Nanobody design against a pyrin domain-containing protein from Sander lucioperca

The target is a pyrin domain-containing protein from the pikeperch, Sander lucioperca, and the sequence used may be a single domain of it. The site is a mostly helical surface with adjoining loops, mixing charged and aromatic side chains.

Target: MEIPRKVVLGILDDLGADDFEEFKWHLQGVLNDFPAIPKSKLENENRVKTVNTMFQTYGKDTTKVTKIVLENMYQNELAQKLSETMNE

Starting nanobody: EVQLVESGGGLVQAGGSLRLSCAASGSLNDDSLNRWYRQAPGKQRELVASILGRSILTYVDSVKGRFTISRDNAENTLYLQMNSLKPEDTAVYYCWDAKAGNRYVDYWGQGTQVTVSS

The predicted pose of the binder on its target:
């Protein structure tokens, strides 16, 4: 598992179940011109599969998208943790 | 475009209750993310409560157990039931709506004043 994959998965593991469902909801919309992920690829998906889908969709920009969603969710501590872990 | 109109604010004594309503001109449904925010004089606007789908509810700690967010999709209306009101709850309360599947665009109501007297 690449280090960025482990970091993003760790962030999603730190979300409670309800927050994880909201995280997936945000991915279904266009985020700062990053493409939306279809609902069918996210509904009922666990955190590991969601991370895989994000990397398939966003590639190297996955950590940027993760931070955008966390900020939209007011999960600012996790957004900061992500930035510090990626030294970004 | 969605228009949001809040109502139900007013002056209430501490310990009292109010129910805020937010009528939406567009659909509110289980794919909507809806929130109430408030802004007290001289303070930043803060999140009060959120609802996603039928049962994913979030509250700021200071209102948990006292406030209840709900949405009636048939009436296109978002509600905030506020019980055990405190002077600290005095603020302008704003309704908020966003939907997935489009460029991320959110909509705000114009606000309704809630004033809680001791």
């Amino acid at each position: 598992m690449e280090i960025p994959r482990k970091v993003v998965l760790g962030i999603l593991d730190d979300l409670g179940a309800d927050d994880f469902e909201e995280f997936k909801w945000h991915l279904q919309g266009v985020l700062n011109d990053f493409p939306a992920i279809p609902k069918s690829k996210l509904e009922n998906e666990n955190r590991v599969k969601t991370v895989n889908t994000m990397f398939q969709t966003y590639g190297k920009d996955t950590t940027k998208v993760t931070k955008i969603v966390l900020e939209n969710m007011y999960q600012n501590e996790l957004a900061q943790k992500l930035s510090e872990t990626m030294n970004e | 475009e969605v228009q949001l109109v809040e109502s139900g604010g007013g002056l209430v004594q501490a310990g009292g209750s109010l129910r805020l309503s937010c009528a939406a001109s567009g659909s509110l449904n289980d794919d909507s993310l809806n929130r109430w925010y408030r802004q007290a004089p001289g303070k930043q606007r803060e999140l009060v409560a959120s609802i996603l789908g039928r049962s994913i509810l979030t509250y700021v700690d200071s209102v948990k157990g006292r406030f209840t967010i709900s949405r009636d999709n048939a009436e296109n209306t978002l509600y905030l039931q506020m019980n055990s009101l405190k002077p600290e709850d005095t603020a302008v309360y704003y309704c908020w709506d966003a939907k997935a599947g489009n460029r991320y665009v959110d909509y705000w109501g114009q606000g309704t004043q809630v004033t809680v007297s001791s």

Numbering runs sequentially along each chain, without an antibody scheme. All structures and outcomes here are computed, and none has been checked by experiment.

Step 1 is G101->Y, in the binder's CDR3. The variant's predicted bond with the target is weaker than the starting design's. The glycine makes a backbone hydrogen bond to the backbone of target Q28, while with tyrosine the binder cannot be placed reliably. The loop may lack room for a ring.

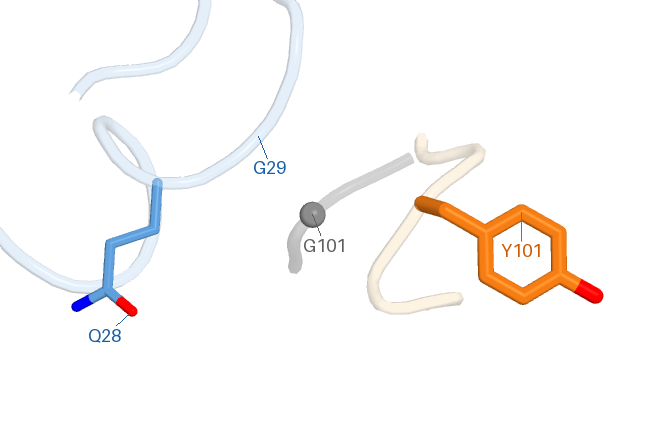
G101->Y overlaid on the earlier pose near target Q28 and G29, with the old side chain gray, the new one orange and target residues blue. The close-ups each come from a single predicted structure, whose polar contacts are dashed; the description keeps to bonds found in a majority of the models.

Step 2, L33->R in CDR1, probably leaves the binder holding the target less tightly. Binder L33 rests against target E22 and W25, and the arginine variant has no dependable binding position. Despite the nearby acid, this spot seems to suit a compact hydrophobic group.

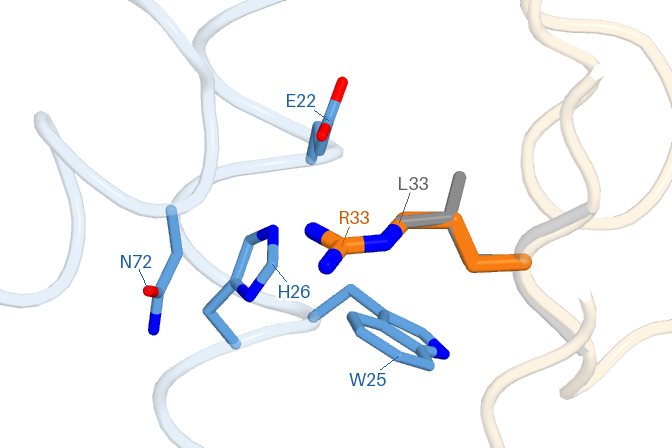
L33->R overlaid on the earlier pose near target E22 and W25.

Step 3 is Y104->R in CDR3, and with it the nanobody likely ranks above the starting design as a binder. The tyrosine lies against target W25, whereas the arginine forms a salt bridge with target D33. A long, positive side chain plausibly suits this acidic neighborhood. The variant becomes the working design.

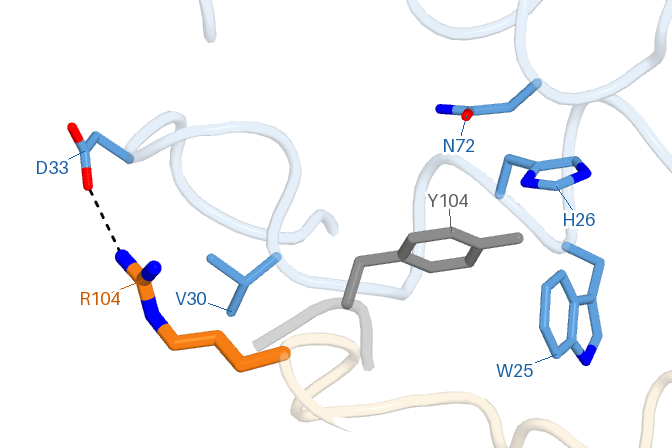
Y104->R with target W25, H26 and D33.

Step 4, L52->K in CDR2, is predicted to weaken the interaction greatly. The leucine sits against target E22 and W25, and with lysine no trustworthy arrangement emerges. The loss of leucine's close nonpolar fit may outweigh any attraction to the acid.

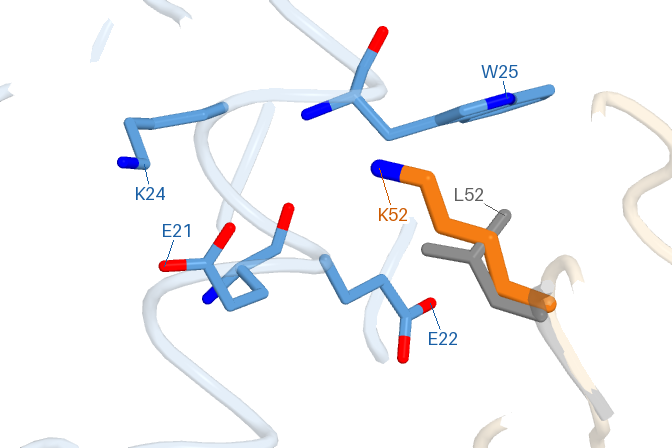
L52->K overlaid on the earlier pose near target E21, E22 and W25.

Step 5 is R35->L in CDR1. With this replacement present, the binder's hold is expected to loosen sharply. R35 forms a salt bridge with target E22, hydrogen bonds to the backbone of N72 and leans on Y74. Leucine can supply neither charge nor hydrogen bond, and the variant's placement is uncertain.

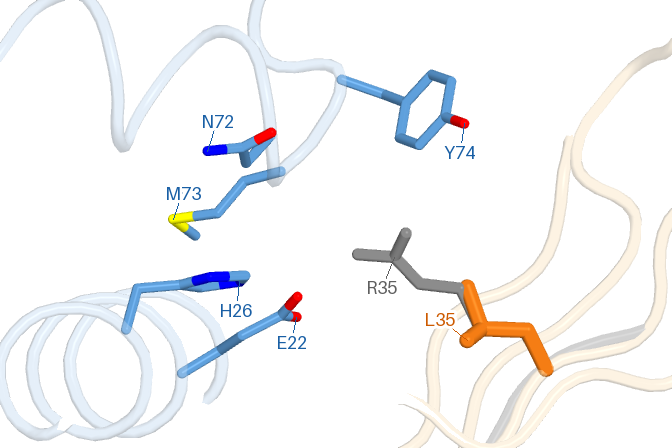
R35->L overlaid on the earlier pose near target E22, N72 and Y74.

Step 6 is G101->S, and the computed bond with the target is weaker than in the working design. Glycine's backbone link to target Q28 gives way to a complex that cannot be modelled with confidence. Serine is small, so the loop may need glycine's backbone freedom as well as its size.

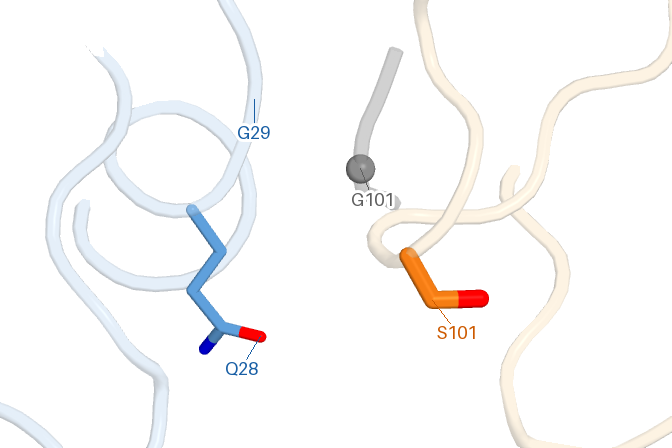
G101->S with target Q28 and G29.

Step 7, S55->R in CDR2, probably makes the binder grip much more tightly. The serine has no consistent partner, but the arginine lies along target D18 and E21 and forms a salt bridge with D18. Binder L57 also settles against D18 and E22, while I56 leaves D18. Charge pairing and a reseated loop likely both contribute. The working design now carries R55 and R104.

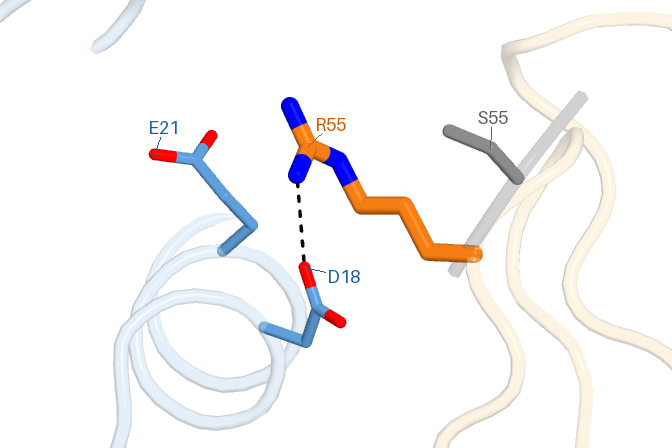
S55->R with target D18 and E21.

Step 8 is L57->P in CDR2, which likely ranks far below the working design as a binder. Proline does not keep leucine's contact with target D18 and E22. Binder I56 returns to D18 and L33 meets E22, while R104 loses a hydrogen bond it has by now formed with target H26. Proline may be too short and rigid to stand in.

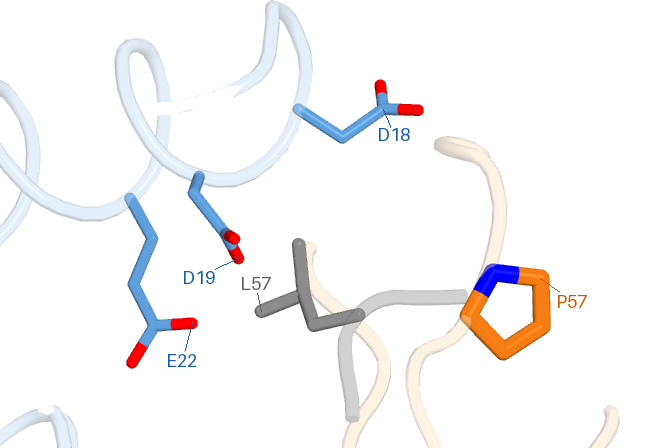
L57->P with target D18, D19 and E22.

Step 9, N102->R in CDR3, is predicted to strengthen the interaction. Both residues hydrogen bond backbone to backbone with target V30, but arginine also reaches A36. Binder R104 comes to rest on target G29 and gives up its bond to H26. No new salt bridge appears, so added packing is the likelier explanation. R102 joins the working design.

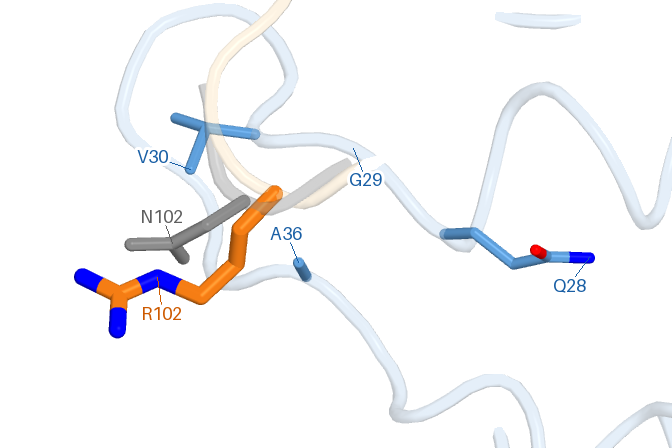
N102->R with target G29, V30 and A36.

Step 10 is G101->R, under which the modelled hold loosens greatly. Glycine now only grazes target Q28 and G29. The arginine forms a salt bridge with E22, bonds to the N72 backbone and lies against N72 and Y74, as the whole binder shifts. Binder R35 loses N72 and Y74, and Y37 loses its hydrogen bond to Y74. New polar links from binder R35, S50 and R55 to target D19, D18 and E21, respectively, apparently do not make up for this.

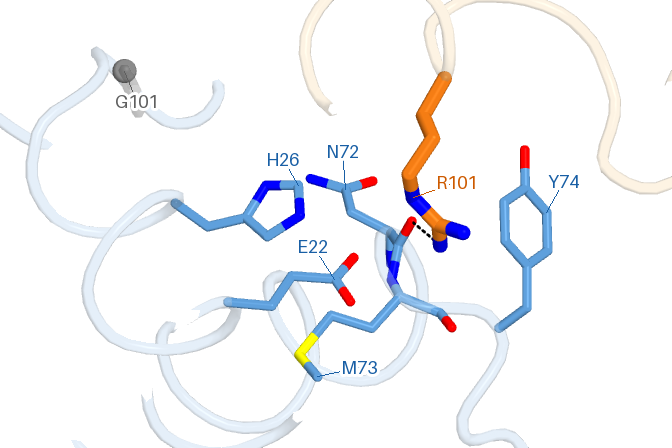
G101->R with target E22, N72 and Y74, the old binder overlaid on the new pose.

Step 11 is L28->F in CDR1, and the predicted bond is about as strong as in the working design. Neither side chain touches the target consistently, which probably explains the indifference. Leucine stays.

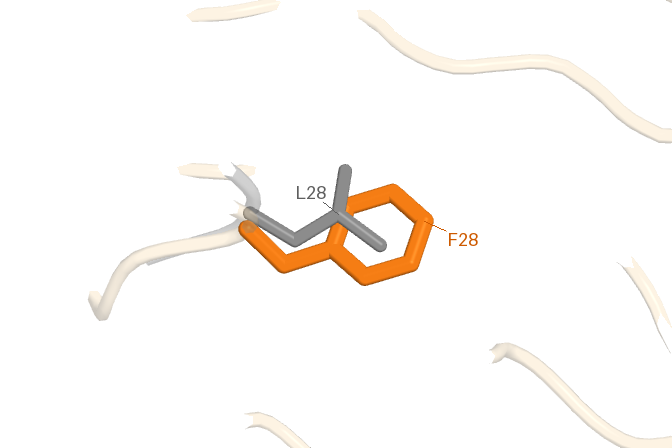
L28->F, with no target residue near enough to draw.

Step 12, D31->F in CDR1, probably leaves binding less tight. The backbone hydrogen bond to target W25 survives, but aspartate's salt bridge with target K39 becomes simple packing, and binder A100 comes off W25. This part of the site appears to prefer a negative partner.

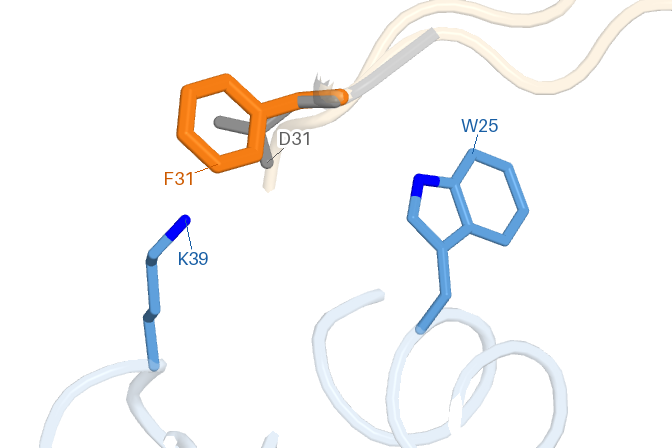
D31->F with target W25 and K39.

Step 13 is L52->I, with which the nanobody likely ranks far below the working design. Leucine by now touches target E21, E22 and W25, and isoleucine keeps only E22 and W25. Binder R55 loses D18 and E21, salt bridge included, and I56 takes its place. Moving the branch toward the backbone seems enough to unseat CDR2.

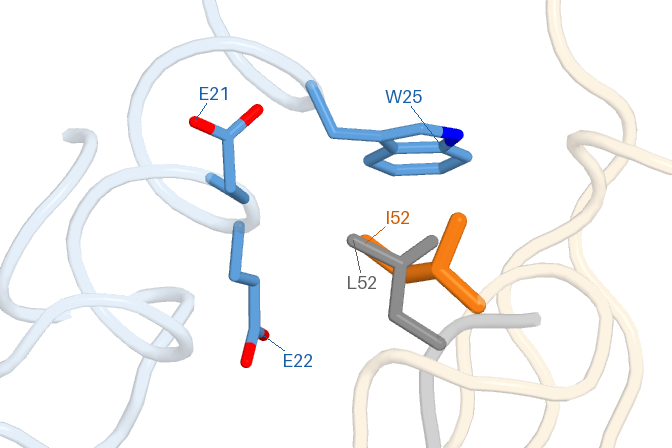
L52->I with target E21, E22 and W25.

Step 14, L57->V, is computed to weaken the interaction substantially. Like proline, valine fails to keep leucine's contact with target D18 and E22. Binder L52 slips off E21, R55 stops lying against D18 and E21, and I56 moves onto D18. Both replacements suggest that leucine's reach matters here.

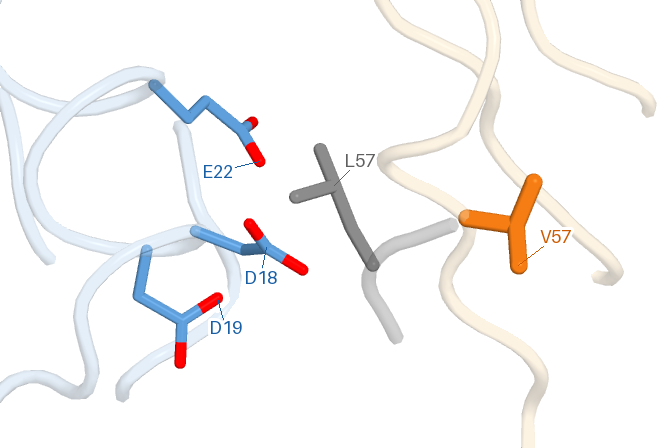
L57->V with target D18, D19 and E22.

Step 15 is G101->Q, and the hold is expected to slacken markedly. Where glycine brushes target Q28 and G29, glutamine just skims Y74, and the binder docks differently. Since glycine itself makes so little contact, its value probably lies in the loop shape it allows.

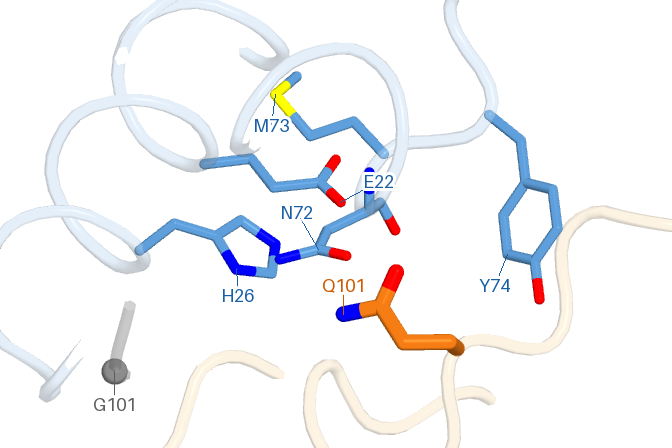
G101->Q with target N72 and Y74, the old binder overlaid on the new pose.

Step 16 is R35->F, and the predicted bond is much weaker than in the working design. A ring could in principle stack on target Y74, but it cannot reproduce arginine's links to E22 and the N72 backbone, and no reliable binding geometry is found. As with leucine, hydrophobic contact alone seems insufficient.

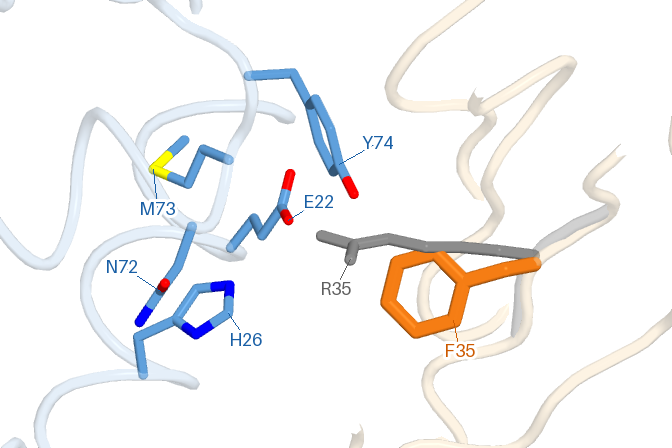
R35->F overlaid on the earlier pose near target E22, N72 and Y74.

Step 17, L52->V, probably leaves the binder far less tightly bound. Valine keeps target E22 and W25 but misses E21. Binder R55 loses its D18 salt bridge and its contact with E21, and A98 leaves W25, although R104 regains its bond to H26. With lysine and isoleucine also faring badly, the position appears to need leucine's particular shape.

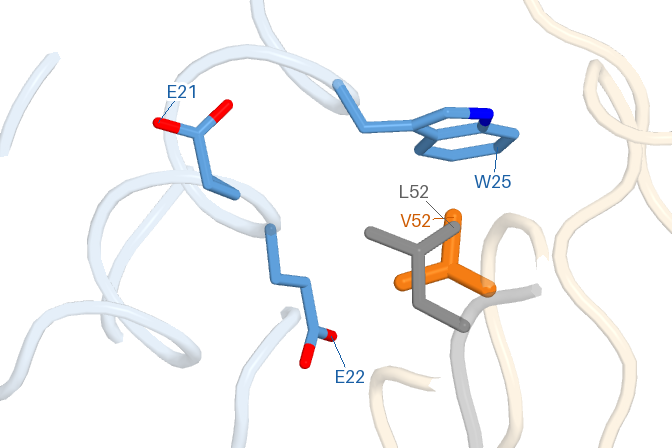
L52->V with target E21, E22 and W25.

The best design overall carries S55->R, N102->R and Y104->R. Its predicted binding is far better than the start's, with moderate confidence in the modelled interface. Here R104 lies on target W25 and G29 and hydrogen bonds to the W25 backbone, so its earlier salt bridge does not persist.

Final nanobody: EVQLVESGGGLVQAGGSLRLSCAASGSLNDDSLNRWYRQAPGKQRELVASILGRRILTYVDSVKGRFTISRDNAENTLYLQMNSLKPEDTAVYYCWDAKAGRRRVDYWGQGTQVTVSS

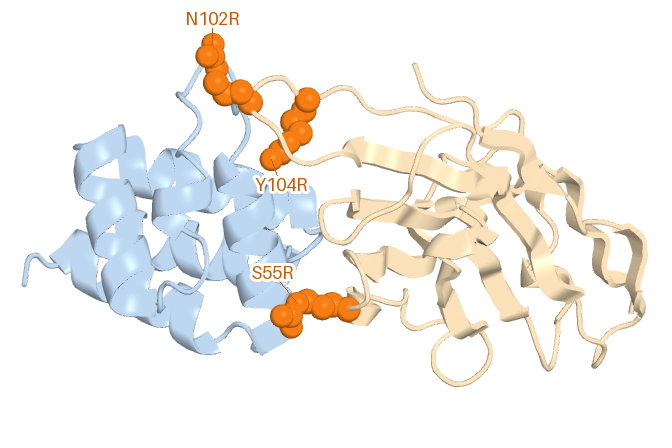
The final complex, with the target pale blue, the binder pale orange and side chains that differ from the start as orange spheres.

The predictions favor a binder that surrounds target W25 with snug nonpolar groups and meets the nearby charges at specific positions. Binder L33, L52, A98 and A100 cover W25, and L57 spans target D18 and E22. Arginine is favored at binder 35, for target E22, N72 and Y74, and at 55, for D18 and E21, while aspartate at 31 pairs with target K39. Framework Y37 and L47 also meet Y74, though neither is varied here. In CDR3, arginines at 102 and 104 appear to offer reach and packing, and 101 is best left as glycine.

The predictions disfavor positive charge in place of the leucines at binder 33 and 52, even beside acidic target residues. They also argue against shortening or reshaping the leucines at 52 and 57, swapping the charges at 31 and 35 for hydrophobic groups, and adding a side chain at 101.